Scientist: The target is a histidine kinase from Enterobacteriaceae, possibly a single domain of it.

Target sequence: METNKTVQLDRLETSDMLMNWSHDLRCCSASLWLLLETMVSQEEEREHALITLVVKTLEEVNDKIVDFDTNKL

Starting minibinder: MTKEEFRERLRRYVPEDVASLEEILRAMREALAEHGGDPEAEYEIALGASLAILARIMGPDDALDLLWENFNS

The predicted pose of the binder on its target:
């Protein structure tokens, strides 16, 4: 429970962490896009649409993280 | 951090065993609305949603391994 998660972060460490998080999100997004490319049947249309919305949301989160690194550090 | 600690962080906002893609999307959107502006929370929410989707397709242990390896390799 006792952690130093936010106590001693400096600017460089924070930026490295945000960039790693952005990389992770892009990997997730790419993996889900590849999955979506396999979902071509009519029976999969609903699932395709739902996963697409999640992927778009991941991309928005990534944009916010990149923006935070650029503008608030 | 251990793989199990990673799993527990990602399950905090989006349950891994959610019954449907609609529930995953709803949980993700609700968590982002509550925790917007906190990059760490948004990252964890996004990865949690990714884990939940992948777990439905490939099983929870394989999905966790995939994300863990991307995060830590």
């Amino acid at each position: 429970m006792e952690t130093n998660k936010t106590v001693q972060l400096d600017r460089l460490e924070t930026s490295d962490m945000l960039m790693n998080w952005s990389h992770d999100l892009r990997c997730c997004s790419a993996s889900l896009w590849l999955l979506l490319e396999t979902m071509v049947s009519q029976e999969e249309e609903r699932e395709h649409a739902l996963i697409t919305l999640v992927v778009k949301t991941l991309e928005e989160v990534n944009d916010k993280i990149v923006d935070f690194d650029t503008n608030k550090l | 951090m251990t793989k199990e600690e990673f799993r527990e962080r990602l399950r905090r906002y989006v349950p891994e065993d959610v019954a449907s893609l609609e529930e995953i999307l709803r949980a993700m959107r609700e968590a982002l609305a509550e925790h917007g502006g906190d990059p760490e929370a948004e990252y964890e929410i996004a990865l949690g949603a990714s884990l939940a989707i992948l777990a439905r397709i490939m099983g929870p242990d394989d999905a966790l391994d995939l994300l863990w390896e991307n995060f830590n390799s």

All structures and outcomes here are model predictions, so experiments might show something different.

The first trial is F71R, in the binder's helix 4. Would swapping the starting design for this variant improve our hit?

Colleague: Yes, a large predicted improvement, and it becomes the incumbent. F71 rests against target D24, whereas arginine forms a salt bridge with it, probably a better match for an acidic partner. Binder N70 also gains a backbone hydrogen bond to target H23 and contact with target C27, though some packing is lost elsewhere.

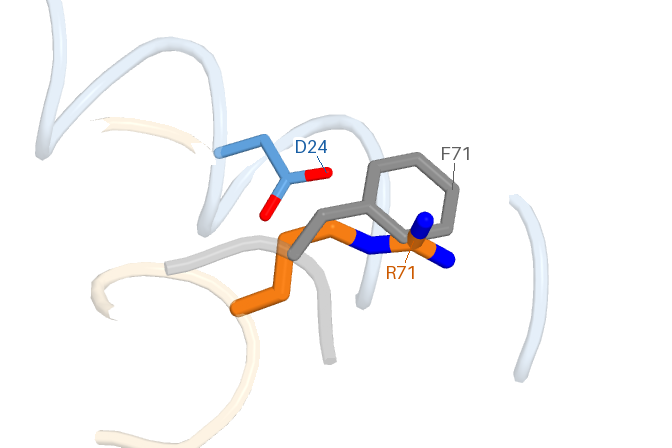
F71R beside target D24, with the old side chain gray, the new one orange and target residues blue. Here and below, any dashes link polar atoms that lie close in one sampled model; the text follows the consensus of the predictions, so the two can differ.

Scientist: Does E22R, in helix 2, represent an improvement in binding?

Colleague: No, a predicted regression. Binder E22 forms a salt bridge with target R46 and touches target L50. Arginine gives up both and puts a positive charge near R46, which likely repels it. Binder R71 loses its salt bridge too.

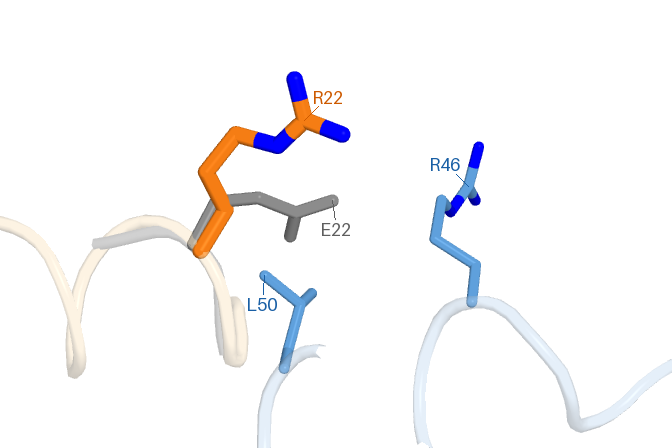
E22R with target R46 and L50.

Scientist: Does N70H, in helix 4, strengthen or weaken the complex?

Colleague: It is predicted to weaken it greatly. Histidine still touches target C27 and makes a hydrogen bond to target S31, but the backbone bond to target H23 disappears. The ring may seat this end of the helix less well.

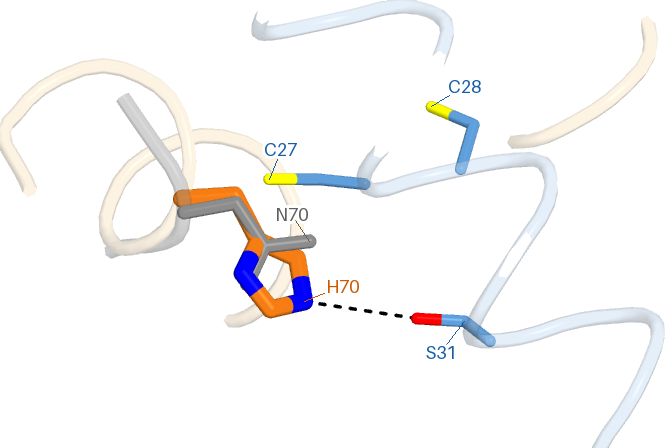
N70H with target C27, C28 and S31.

Scientist: Would trading the incumbent for L21M, in helix 2, give us a better hit?

Colleague: No, a setback in the predictions. Both side chains lie against target E47, L50 and I51, and binder R56 even gains a salt bridge to target E47. The contacts don't explain the loss, though flexible methionine may cost more to hold in place.

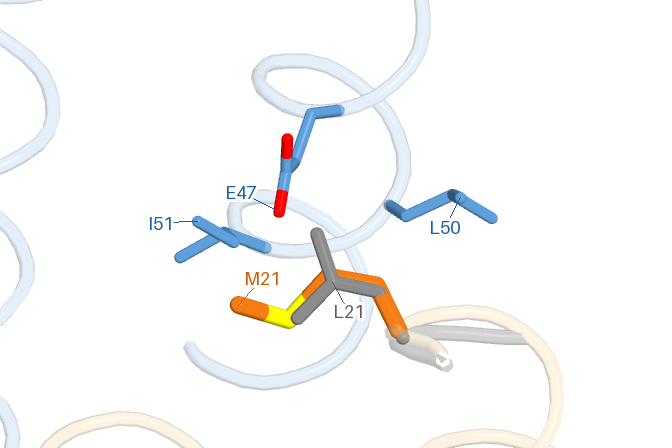
L21M with target E47, L50 and I51.

Scientist: Is A49L, in helix 3, an improvement in binding?

Colleague: No, a large computed regression. Alanine only grazes target V54, and leucine finds no lasting target contact. Binder N70 exchanges its backbone bond to target H23 for a hydrogen bond to target S31. Perhaps the extra bulk disturbs how the binder's helices sit together.

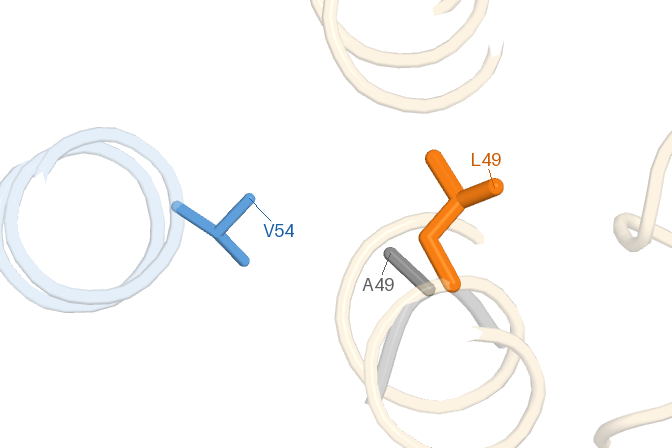
A49L with target V54.

Scientist: Does E40V, early in helix 3, make the complex stronger or weaker?

Colleague: Much weaker, as modelled. Valine keeps glutamate's contact with target W21, but binder N70 loses its bond to target H23, and binder R71 its bridge to target D24. Valine's branched side chain is less suited to helices, which might contribute.

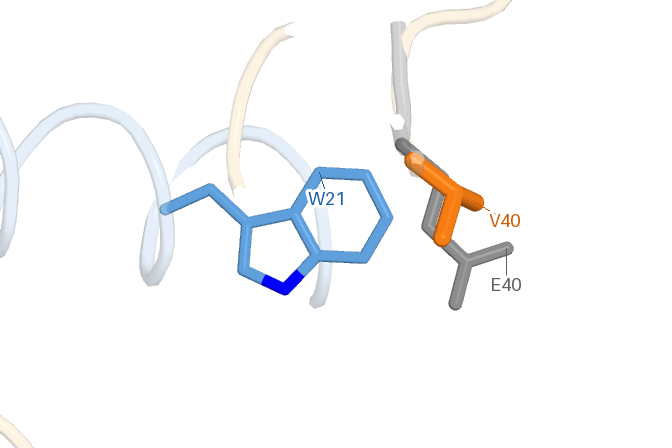
E40V with target W21.

Scientist: Would replacing the incumbent with L32K, in helix 2, improve our hit?

Colleague: No, a major predicted setback. The binder's leucine meets target V61, a hydrophobic pairing. Lysine instead leans on target T57 and brings its charge close to target K64, so lost packing and repulsion are both plausible causes.

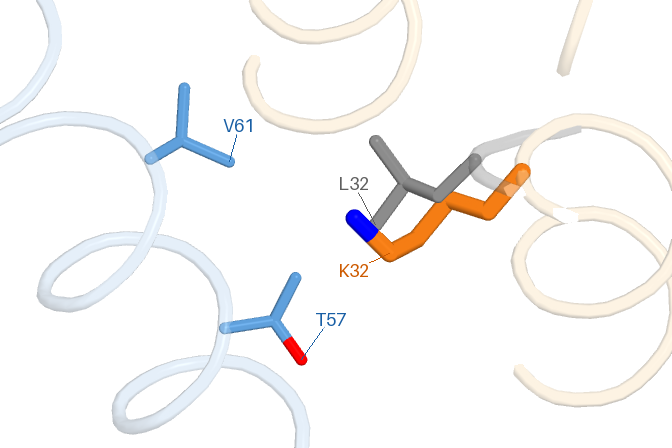
L32K with target T57 and V61.

Scientist: Does L67M, in helix 4, improve binding?

Colleague: Yes, predicted binding improves, and the incumbent now carries F71R and L67M. Methionine, like leucine, only brushes target C28, but binder Y43 regains a contact with target L25 that was lost in the first trial. The benefit may therefore be indirect.

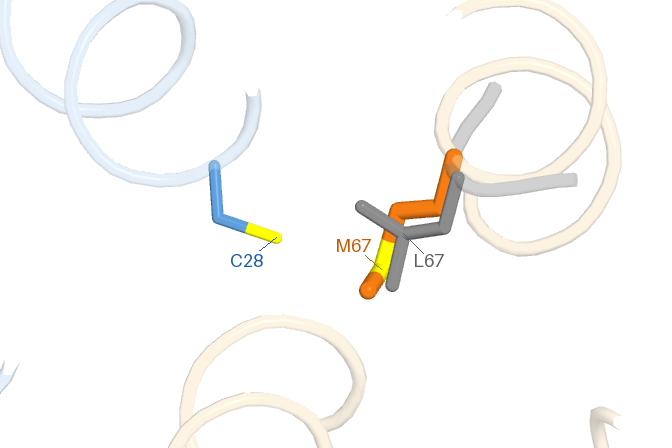
L67M with target C28.

Scientist: On that new incumbent, does E40M strengthen or weaken the complex?

Colleague: It weakens the modelled complex sharply. Methionine still touches target W21, so the contacts offer no explanation. Since methionine suits helices, valine's branching cannot be a shared cause; the loss of glutamate's charge could be.

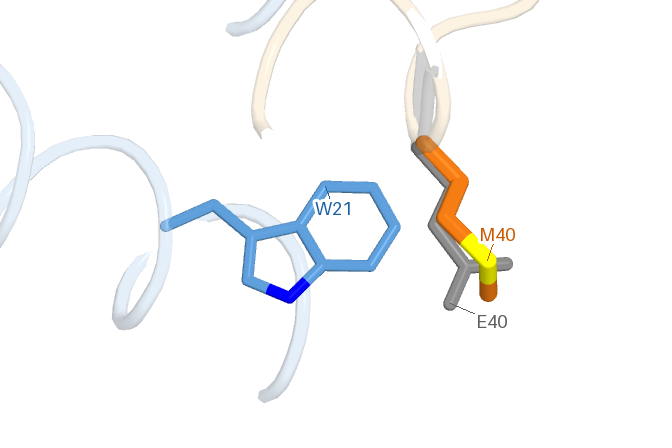
E40M with target W21.

Scientist: Would switching to L25M, in the binder's helix 2, improve our hit?

Colleague: No, a computed setback. Methionine keeps the contact with target L53 and adds target L50, but binder Y43 loses touch with target L25. A local gain may come at the expense of the fit elsewhere.

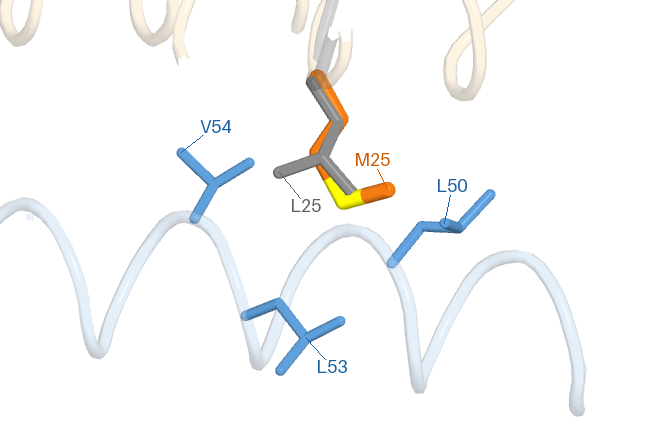
L25M with target L50, L53 and V54.

Scientist: Does the charge reversal R29E, also in helix 2, bind better?

Colleague: No; predicted binding is neither better nor worse. Arginine just skims target L53 and glutamate has no persistent target contact, so there seems little to lose or gain.

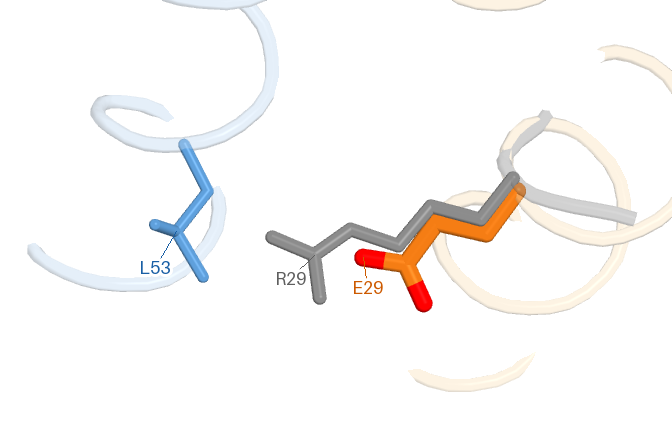
R29E with target L53.

Scientist: Does E34R, further along that helix, tighten or loosen the complex?

Colleague: It is expected to do neither, and the incumbent stays. Neither side chain holds a contact with the target, which probably explains the tolerance. Binder A46 picks up target L58 without evident benefit.

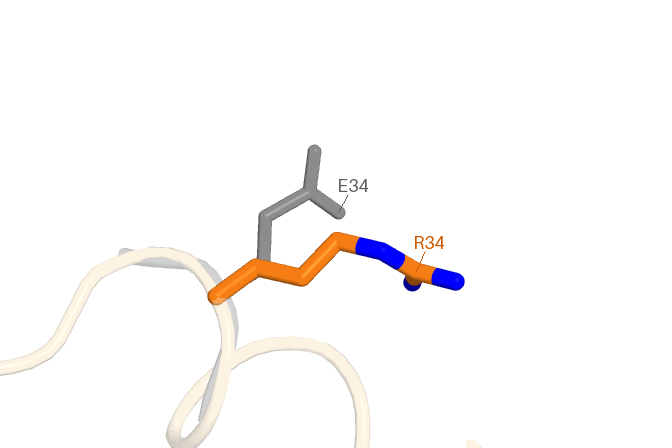
E34R, with no target residue near enough to be drawn.

Scientist: Would exchanging the incumbent for the reversion R71F improve our hit?

Colleague: No, a large predicted setback. Phenylalanine touches target D24, C27 and C28 but cannot form the salt bridge, and binder E42, I53 and L54 each lose some packing. Together with the first trial, this suggests that charge pairing matters more here than broader contact.

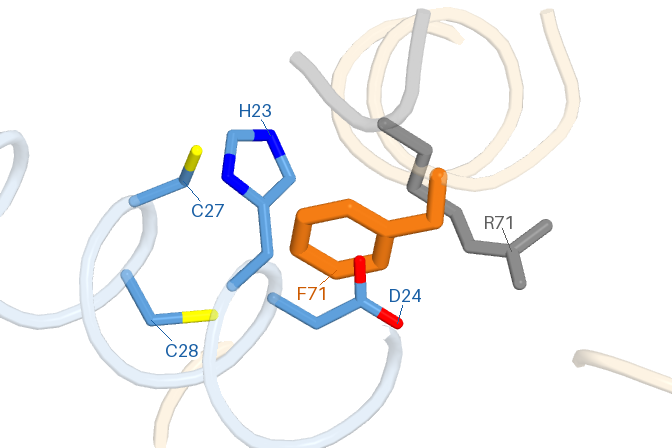
R71F with target H23, D24, C27 and C28.

Scientist: Does E40W represent a gain in binding?

Colleague: No, a steep predicted regression. The contact with target W21 goes, tryptophan finds no stable partner, and the binder adopts a different pose. Bulk may add to the trouble, but all three hydrophobic replacements remove the same negative charge.

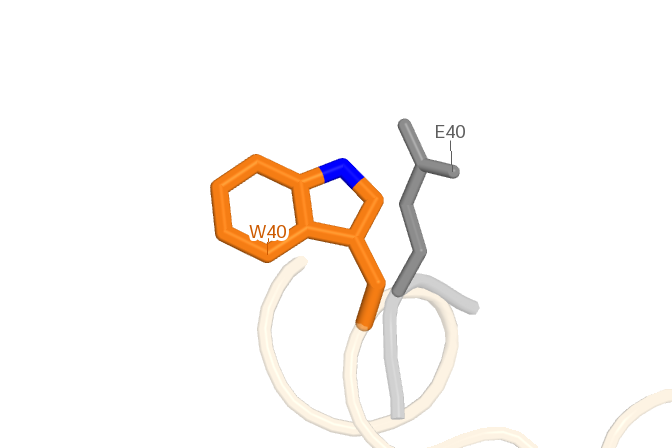
E40W, with the old binder laid onto the new pose and no target residue close enough to draw.

Scientist: Does E22Y strengthen or weaken the complex?

Colleague: It weakens it in the predictions. Tyrosine retains target L50 but gives up the salt bridge to target R46. Helix 2 gains contacts with target V54, T57 and V61, apparently too little to compensate. Both mutations at this position point to the value of that bridge.

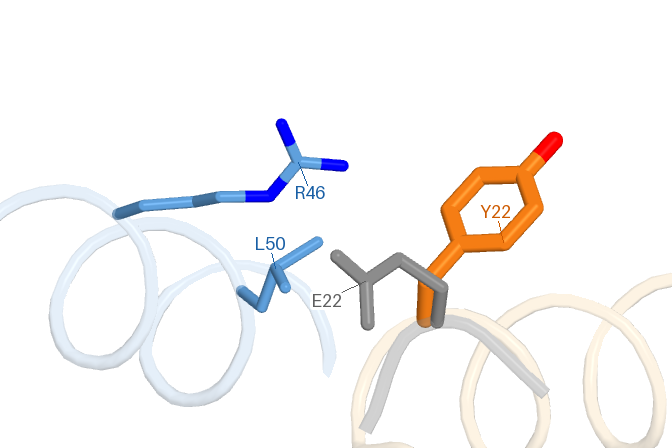
E22Y with target R46 and L50.

Scientist: Would adopting Y43F, in helix 3, give us a better hit?

Colleague: No, a severe computed setback. The ring still sits against target W21, D24 and L25, but without the hydroxyl its hydrogen bond to D24 is gone. The pose shifts and contacts with target H23, R46 and V61 are lost, suggesting that the hydroxyl helps position the whole binder.

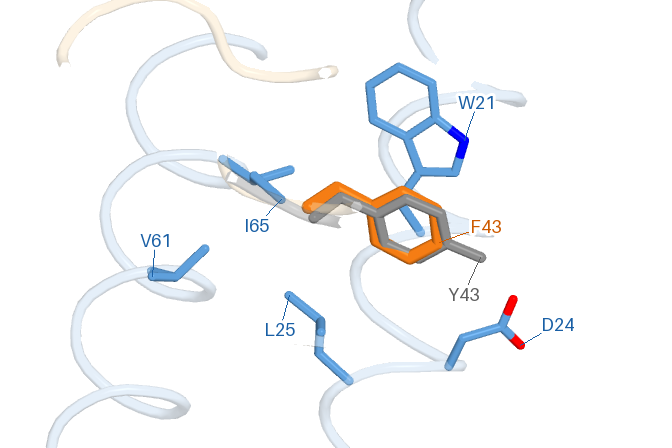
Y43F with target W21, D24, L25, V61 and I65.

Scientist: Is Y43M an improvement in binding?

Colleague: No, a large predicted regression. Methionine keeps target W21 and L25 and reaches target S22 and I65, but leaves D24 altogether. New contacts form around target M17, L18 and W21, while binder E42, L47 and I53 lose packing. As with phenylalanine, the missing hydrogen bond is a likely cause.

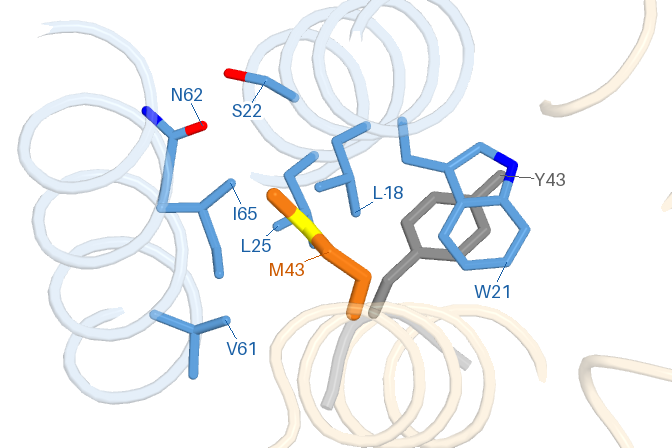
Y43M with nearby target residues including W21, S22, L25 and I65.

Scientist: Which design comes out best overall?

Colleague: The one carrying F71R and L67M. It is predicted to bind far better than the start, and its interface is modelled with confidence.

Final sequence: MTKEEFRERLRRYVPEDVASLEEILRAMREALAEHGGDPEAEYEIALGASLAILARIMGPDDALDLMWENRNS

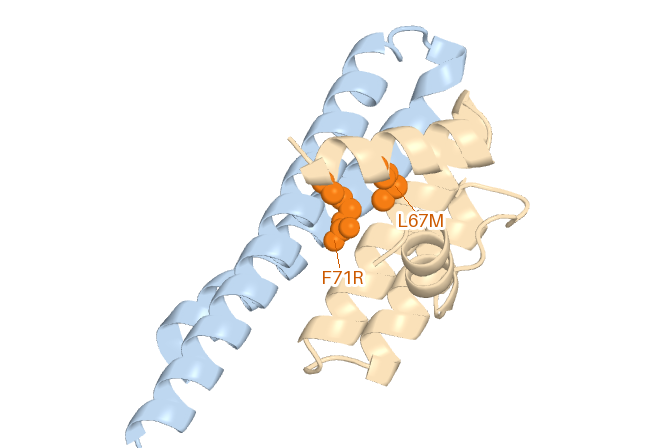
The final complex, with the target pale blue, the binder pale orange and the changed side chains, R71 and M67, as orange spheres.

Scientist: So what does this target want from a binder?

Colleague: The predictions favor hydrophobic packing held in place by specific polar partners. Target D24 is central, taking a salt bridge from binder R71 and a hydrogen bond from binder Y43. The target's basic R46 and K64 pair with binder E22 and E42, although E42 is never varied. Binder position 40, beside target W21, favors glutamate over every hydrophobic replacement tried, and position 70 favors asparagine over histidine.

For packing, the predictions prefer leucine to methionine at binder positions 21 and 25, against the target's E47 to L53 stretch, but methionine at position 67, near target C28. Binder M28, L47, I53, L54 and I57 supply further hydrophobic contact, untested by mutation.

They disfavor positive charge at binder positions 22 and 32, near the target's basic residues, enlarging binder A49 to leucine, and removing either polar link to target D24. The charge reversals at binder positions 29 and 34, which hardly engage the target, make little predicted difference.